The starting design was a 112-residue nanobody, modelled against a DinB-like domain-containing protein from Bacillales.

Target sequence: MLTRPTVNEYPPFYKRYIDLVPEQDLFSFLEQQSKEVDERLRDLPEDKWGYRYAPNKWRLKEVVGHIIDTELIMHFRLFHISRGDHAPLSGFDQEDYIQASPYGAYDPNSLLDYHKNVRQTTLSTLKGLTDDDWLKQGCIDDQPISTRSLAFIIAGHTLHHLNMIKEKYL

Starting nanobody: EVQLVESGGGLVQAGGSLRLSCVASGIDIEDHDMAWYRQPPGNERDWVATIIGDETFYADSVKGRFTVSRDNAKNTLYLQMNSLEPEDTATYYCWDHNKRIWGQGTLVTVSS

The predicted pose of the binder on its target:
């Protein structure tokens, strides 16, 4: 069973996400989480997908788009670092990404299918990693980050936003 | 346009204190994850402190001596530096994690 990263393996910015991930098999958690995203959101009425809980907050559709964006980025970082590549990795501006995104035009079922496909690709990458690969470190924002930290960040970030969706949008 | 402008640096005796300020424009600092970094002369940039919501994090080298905080009404991030030592000599930078933007830096020199 993949073990949880220690606090020295990731920048403090990600502690909040990593701490949310329950003590259980990460692969099973990620598979179940993909199903939960789909099942919780697919049956929502169309007008909910455009809902903002306050002025200047994202529409629900954009929150889901942000989950997708973040997983794509974190998955790329994970893949890159797992190959032993030490080249510094770029960040992204999540507001700029959403503003430039096509998510407003997505049919909600197509958006959920996109998330499912992204998660399936993530899981395929993770299945190929050795014990040594999980412990490899790269550099983001001049701080070390391990391969396994990124896998936990994907899980915790999605969970954070699912909790926020339940609290603010549903 | 997003800008971060640091101030409050200067020359200080060992054991002294300084408060650095970082005034933000083009963003609401309340909504962003913010950090302080420093670059000692001739060295790489080092992480100092991070603030996320109301939660704060510190590098081991500054724990108990430095405090990061913010004033949302003034859109300003602060770094209170106490018990300063010569190894704290550096240019200090404000960092907006969400926008990926650095300030210009403010020089702190701690003399023996």
């Amino acid at each position: 069973m993949l073990t949880r990263p220690t606090v020295n393996e990731y920048p403090p910015f990600y502690k909040r996400y990593i701490d949310l991930v329950p003590e259980q098999d990460l692969f099973s958690f990620l598979e179940q989480q993909s199903k939960e995203v789909d099942e919780r959101l697919r049956d929502l009425p169309e007008d909910k997908w455009g809902y903002r809980y306050a002025p200047n907050k994202w529409r629900l559709k954009e929150v889901v788009g942000h989950i997708i964006d973040t997983e794509l980025i974190m998955h790329f970082r994970l893949f890159h670092i797992s190959r032993g590549d030490h080249a510094p990795l770029s960040g992204f501006d999540q507001e700029d990404y959403i503003q430039a995104s096509p998510y407003g035009a997505y049919d909600p079922n197509s958006l959920l299918d996109y998330h499912k496909n992204v998660r399936q690709t993530t899981l395929s990458t993770l299945k190929g990693l050795t014990d040594d690969d999980w412990l490899k470190q790269g550099c983001i924002d001049d701080q070390p980050i391990s391969t396994r930290s990124l896998a936990f960040i994907i899980a915790g970030h999605t969970l954070h936003h699912l909790n926020m969706i339940k609290e603010k949008y549903l | 346009e997003v800008q971060l402008v640091e101030s409050g640096g200067g020359l200080v005796q060992a054991g002294g204190s300084l408060r650095l300020s970082c005034v933000a424009s083009g963003i609401d600092i309340e909504d962003h994850d913010m950090a302080w970094y420093r670059q000692p002369p001739g060295n790489e940039r080092d992480w100092v402190a991070t603030i996320i919501g109301d939660e704060t994090f510190y590098a081991d080298s500054v724990k108990g001596r430095f405090t990061v905080s913010r004033d949302n009404a003034k859109n300003t991030l602060y770094l209170q530096m106490n018990s300063l030592e010569p190894e704290d000599t550096a240019t200090y930078y404000c960092w907006d994690h969400n926008k990926r933007i650095w300030g210009q830096g403010t020089l702190v020199t701690v003399s023996s």

Residues are numbered sequentially along each chain, not by an antibody scheme. The binder's D33, A35, T50, W95 and H97 gathered around F13 on a target helix, while its W47 and I52 rested against the nearby P12 and R16. From CDR3, K99 and R100 reached acidic target residues, and framework Y37 hydrogen-bonded to target Q143. All structures and changes in binding described here were computed, not measured.

## Variant 1: T50→V

The binder's T50, in CDR2, lay against target F13. After T50→V, the binder was predicted to hold the target far more tightly than the starting design did. Valine touched target P12 as well as F13. It has a methyl where threonine has a hydroxyl, which probably suited these two nonpolar rings. This variant became the running best.

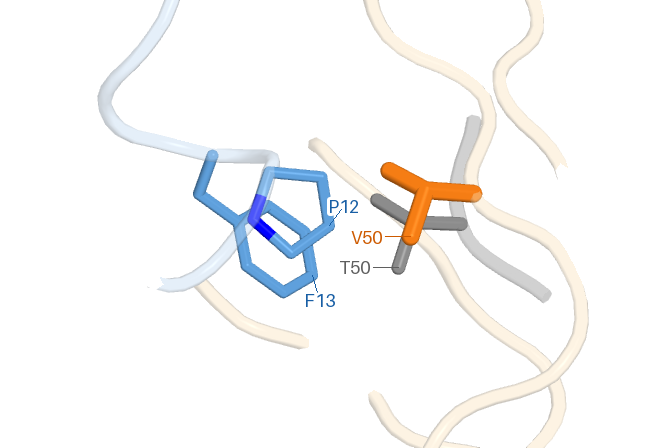
T50→V beside target P12 and F13, with the old side chain gray, the new one orange and target residues blue. Here and below, any dashes link polar atoms that lie close in one sampled model; the description keeps to bonds found in a majority of the models.

## Variant 2: R100→N

In CDR3, R100 contacted target G91 and F92, hydrogen-bonded to the G91 backbone and formed a salt bridge with D141. For R100→N, the model expected binding to hold about level. Asparagine kept everything but the salt bridge. New contacts from framework Y37, R45 and W47 to target D141, D142 and Q143 may have offset that loss. The replacement was not kept.

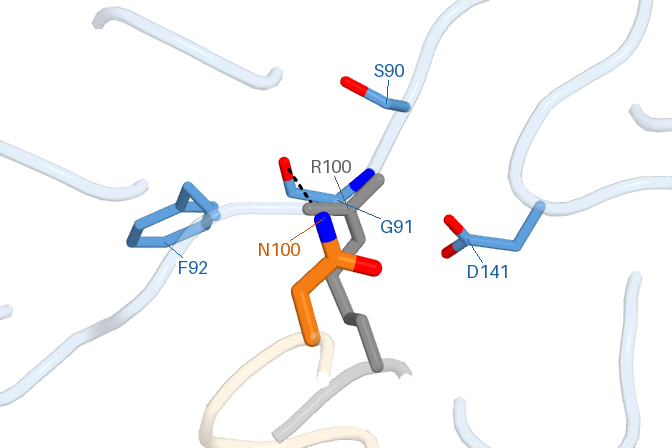
R100→N with target S90, G91, F92 and D141.

## Variant 3: A35→V

The small CDR1 residue A35 touched target F13. For the A35→V variant, predicted affinity declined sharply. Valine still reached F13, but the binder's D33 and W95 no longer did, suggesting that the extra bulk held the ring away from its other partners.

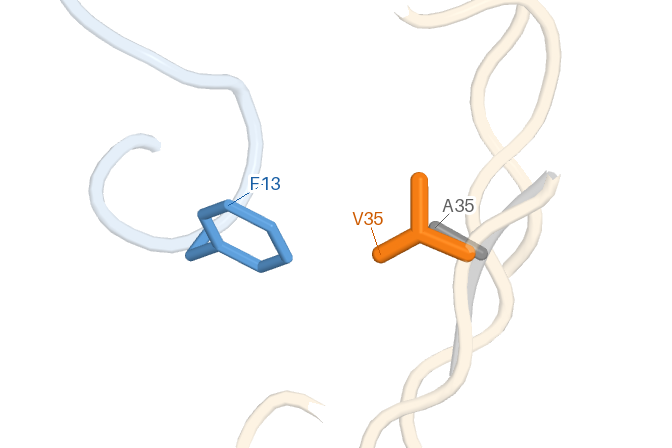
A35→V next to target F13.

## Variant 4: I52→V

In the running best, I52 of CDR2 leaned on target F13 and R16. With I52→V introduced, binding was expected to stay about the same. Valine kept both contacts, so isoleucine's extra carbon seemed dispensable. Other contacts came and went, and the running best was unchanged.

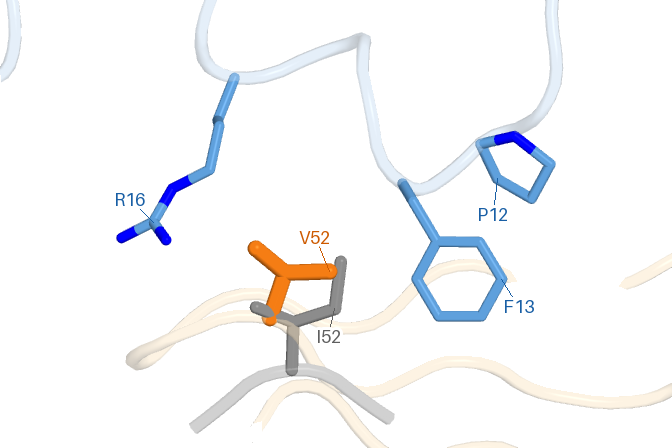
I52→V with target P12, F13 and R16.

## Variant 5: H97→I

H97, in CDR3, sat against target F13. In the prediction, H97→I made the nanobody bind far worse. The model could not place this variant reliably, leaving no contacts to interpret. A branched aliphatic chain may be a poor substitute for histidine's flat, polar ring.

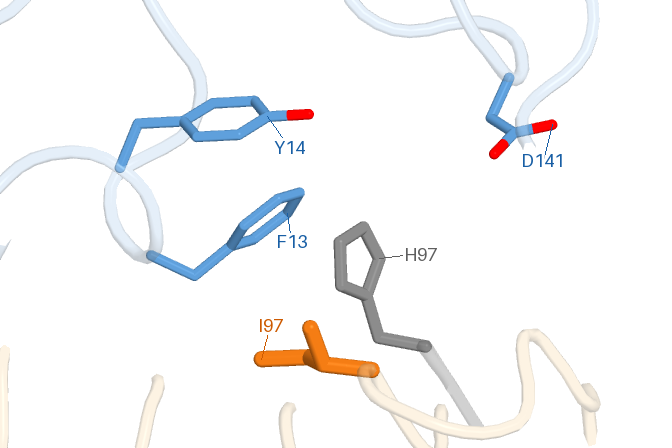
H97→I near target F13, Y14 and D141.

## Variant 6: H97→I, N98→R and R100→Y

Three CDR3 residues changed together. H97 had touched target F13, N98 had grazed target F92 and D93, and R100 had engaged target G91, F92 and D141. After these replacements, the modelled grip was far looser than that of the running best. No trustworthy complex emerged. H97→I could have been enough to cause this, so the effects of the other two remained unknown.

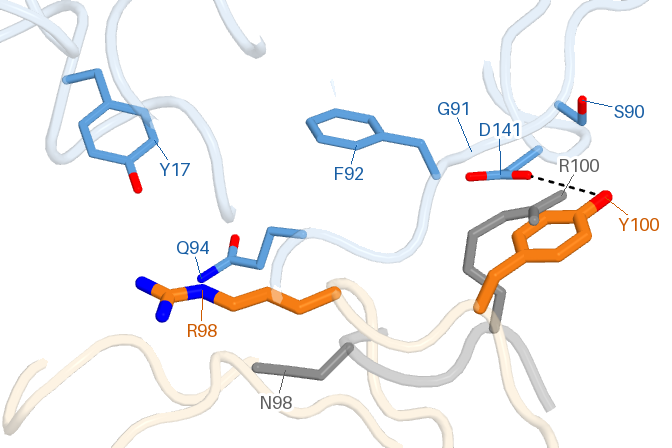
R100→Y and N98→R among target residues including G91, F92, Q94 and D141.

## Variant 7: H97→Y

Here tyrosine replaced the binder's histidine beside target F13. For H97→Y, the model expected binding to fall steeply. The binder's placement was again uncertain. An aromatic ring was apparently not enough, perhaps because tyrosine is too long for the space.

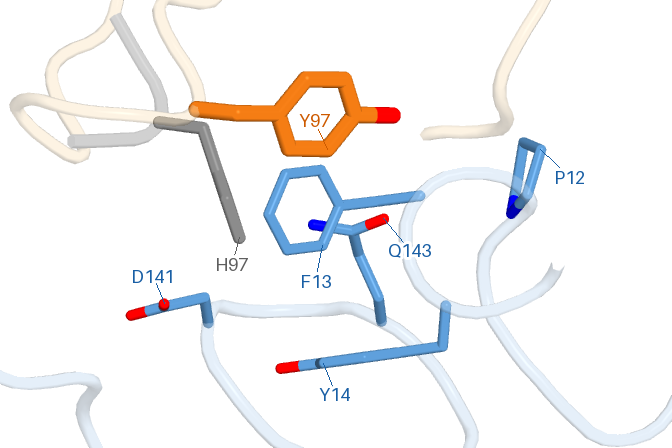
H97→Y with target P12, F13, Y14, D141 and Q143.

## Variant 8: I52→V, G53→D and K99→R

In CDR2, I52 touched target F13 and R16, while G53 had no consistent partner. In CDR3, K99 formed a salt bridge with target D93. For the combined variant, predicted affinity improved.

V52 preserved its contacts, and D53 paired with target R16. R99 lay along target D93 and E95, forming salt bridges with D93 and D96. The binder's D31 and E55 also paired with target K57 and K15, respectively. Better charge matching was a plausible cause, though no single replacement could be credited. All three were carried into the new running best.

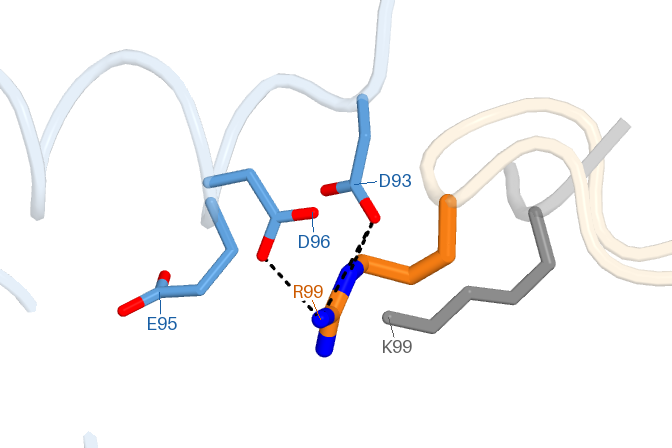
K99→R beside target D93, E95 and D96.

## Variant 9: H97→Y

The binder's H97 now hydrogen-bonded to target Y14 as well as touching F13. With H97→Y introduced in this setting, binding was predicted to weaken greatly. The model found no dependable arrangement, suggesting that tyrosine fitted no better in the revised interface.

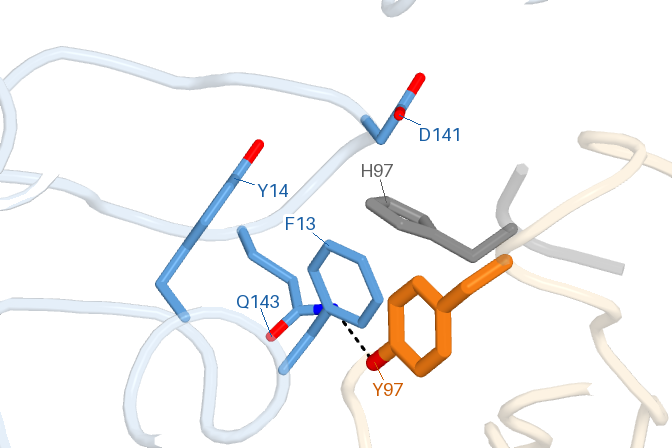
H97→Y near target F13, Y14, D141 and Q143.

## Variant 10: R100→L

The binder's R100 rested on target G91 and F92 and paired with D141. By the model's estimate, R100→L made little difference to binding. Leucine kept the packing without the salt bridge, while framework Y37 gained a hydrogen bond to the target D141 backbone. A positive charge here seemed optional, but leucine was not adopted.

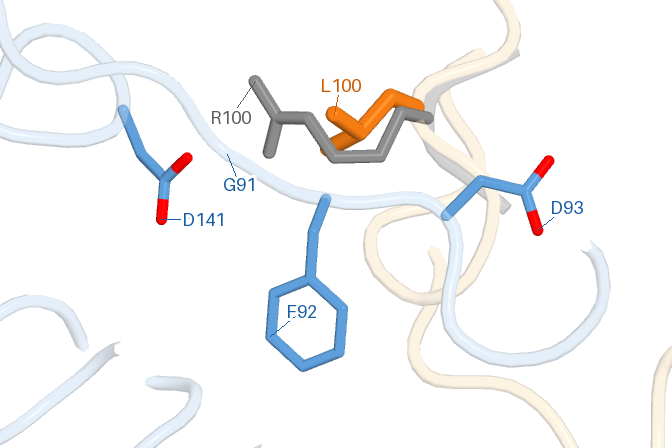
R100→L with target G91, F92, D93 and D141.

## Variant 11: R100→N

The same arginine, contacting target G91, F92 and D141, was next replaced by asparagine. After R100→N, the binder was predicted to hold on more tightly than the running best did.

N100 kept the packing and hydrogen-bonded to the target G91 backbone. Framework Y37 bonded to the target D141 backbone, framework R45 paired with target D142, and the binder's H97 settled against target Y14. A shorter side chain may have let the surfaces fit more closely. Yet variant 2 had made similar contacts without benefit, so the gain seemed to depend on the replacements from variant 8 in a way the contacts did not explain. N100 was carried forward.

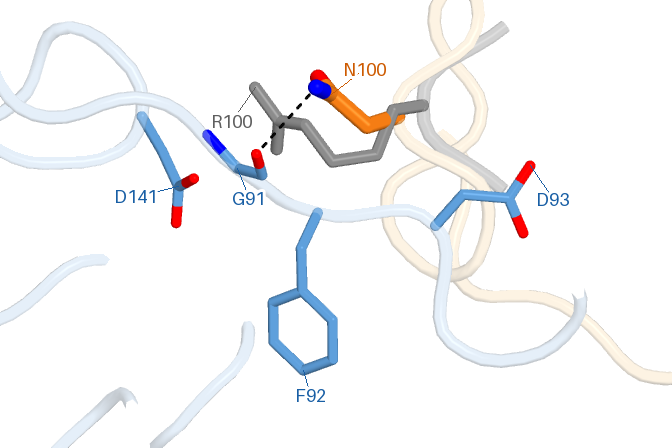
R100→N with target G91, F92, D93 and D141.

## Variant 12: V52→D

V52, in CDR2, touched target F13 and R16. For the V52→D variant, computed affinity dropped sharply. Aspartate formed a salt bridge with R16 but left F13. The binder shifted, and its A35, Y37 and W47 lost contacts with target F13, D141 and Q143. The new charge pair probably could not repay the loss of nonpolar packing.

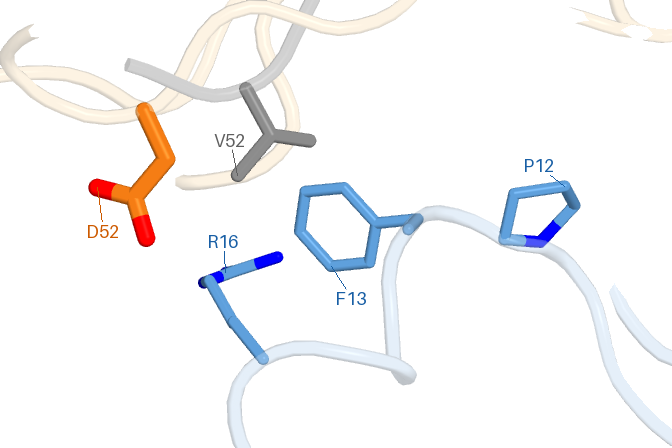
V52→D beside target P12, F13 and R16.

## Variant 13: N100→S

The binder's N100 lay on target G91 and F92, hydrogen-bonding to the G91 backbone. With N100→S introduced, predicted binding stayed about the same. Serine kept the packing, but that hydrogen bond disappeared, as did one from binder H97 to target D141. Neither bond appeared essential. Asparagine stayed in the running best.

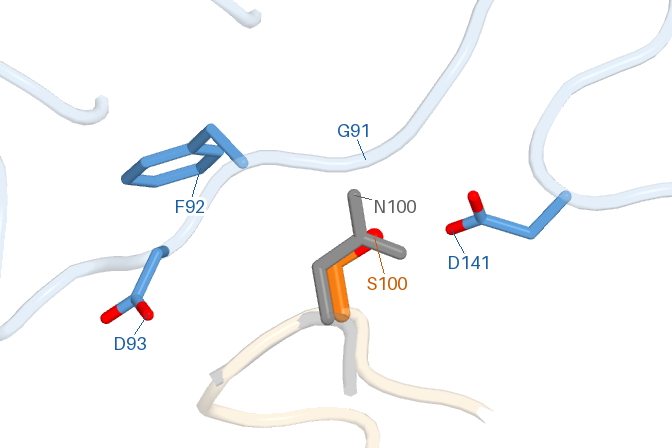
N100→S with target G91, F92, D93 and D141.

## Variant 14: V50→F

V50, in CDR2, nestled against target P12 and F13. In the model, V50→F made the nanobody bind worse. Phenylalanine touched both residues, but the binder's A35, W47 and V52 parted from target F13, P12 and R16, respectively. The large ring likely crowded a spot that valine had filled well.

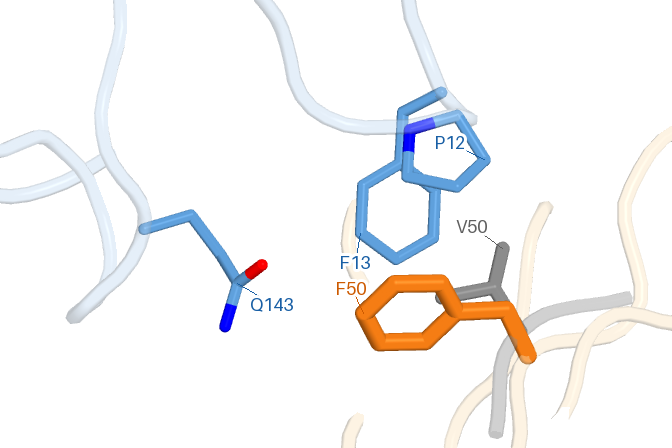
V50→F near target P12, F13 and Q143.

## Variant 15: F57→L, R99→F and I101→Y

F57 of CDR2 rested on target P12 and K15. In CDR3, R99 engaged target D93, E95 and D96, while I101 only brushed D93. After the three replacements, the predicted hold was far looser than that of the running best. No reliable structure resulted. Removing the positive charge facing the acidic patch may have contributed, but the effects could not be separated.

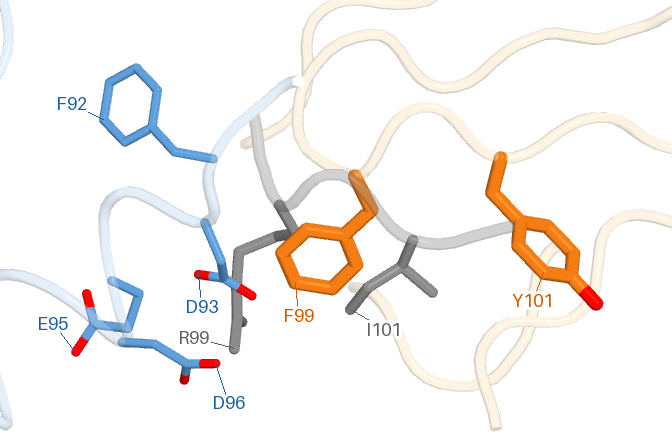
R99→F and I101→Y with target F92, D93, E95 and D96.

## Variant 16: F57→Y

This replacement added a hydroxyl to the binder ring lying on target P12 and K15. For F57→Y, the model expected binding to remain about level. Tyrosine kept both contacts, suggesting that the shared ring did the work. The running best retained phenylalanine.

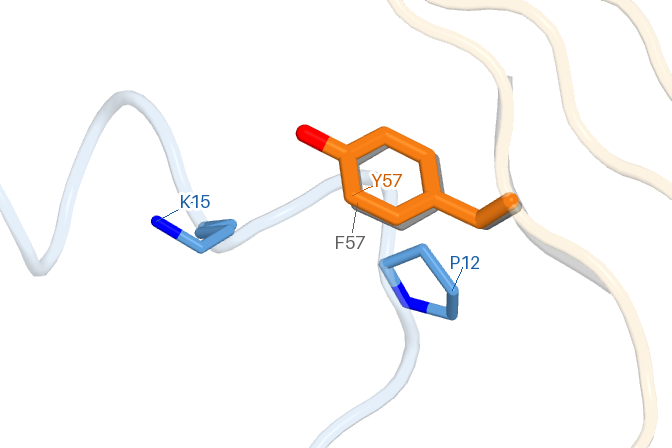
F57→Y beside target P12 and K15.

## Variant 17: F57→E

The same ring against target P12 and K15 gave way to an acidic side chain. For the F57→E variant, predicted affinity declined. Glutamate touched only P12 and made no salt bridge with K15, and binder H97 lost its hydrogen bond to target D141. The lysine apparently served better as a packing surface than as a charge partner for this position.

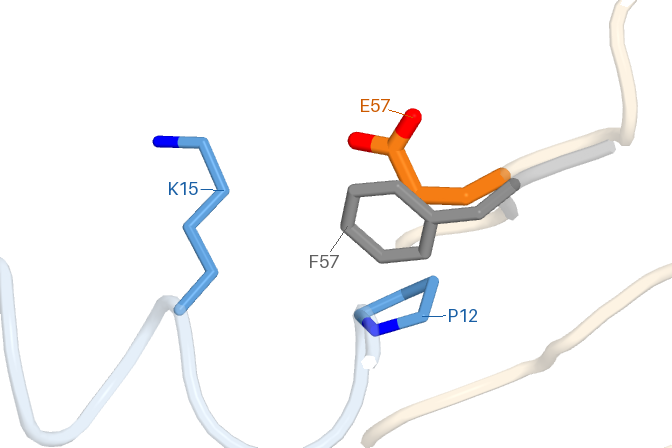
F57→E beside target P12 and K15.

## Variant 18: D33→S, F57→D and R99→L

D33 of CDR1 touched target F13 and paired with R16. The binder's F57 covered target P12 and K15, and its R99 met target D93, E95 and D96. With all three replaced, binding was expected to weaken greatly. The model gave no convincing placement. Lost salt bridges and lost aromatic packing were both plausible causes, but neither was isolated.

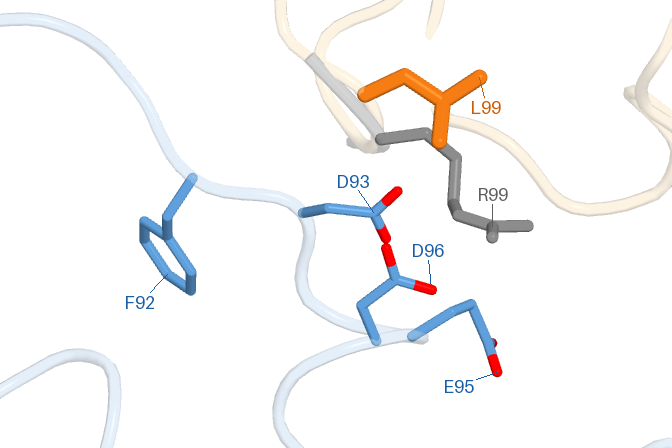
R99→L with target F92, D93, E95 and D96.

## The final design and what the predictions favor

The best design overall was variant 11, carrying T50→V, I52→V, G53→D, K99→R and R100→N. It was predicted to bind far better than the start, and its interface was modelled with confidence.

Final nanobody: EVQLVESGGGLVQAGGSLRLSCVASGIDIEDHDMAWYRQPPGNERDWVAVIVDDETFYADSVKGRFTVSRDNAKNTLYLQMNSLEPEDTATYYCWDHNRNIWGQGTLVTVSS

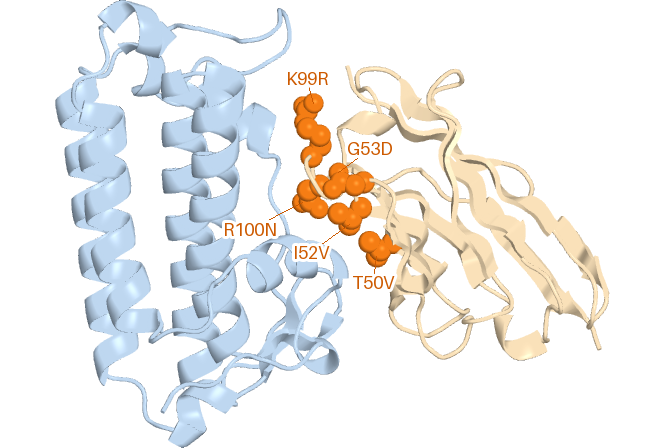
The whole final complex, with the target pale blue, the binder pale orange and side chains that differ from the start as orange spheres.

The predictions favor a snug pocket around target F13, built from binder D33, A35, V50, V52, W95 and H97. They prefer alanine at 35, a compact nonpolar side chain at 50, valine or isoleucine at 52, and histidine at 97. Beside the pocket, an aromatic ring at binder position 57 suits target P12 and K15.

Around this core, the favored design matches charges, with binder D33 and D53 facing target R16 and binder R99 facing target D93 and D96, although D53 and R99 were only introduced together. In that setting, a small polar residue at binder position 100 suits the target's G91–F92 loop, while framework Y37, R45 and W47 engage target D141 to Q143.

The predictions argue against extra bulk at binder positions 35 and 50, isoleucine or tyrosine at 97, and acidic side chains at 52 or 57, even with a positive target residue close by.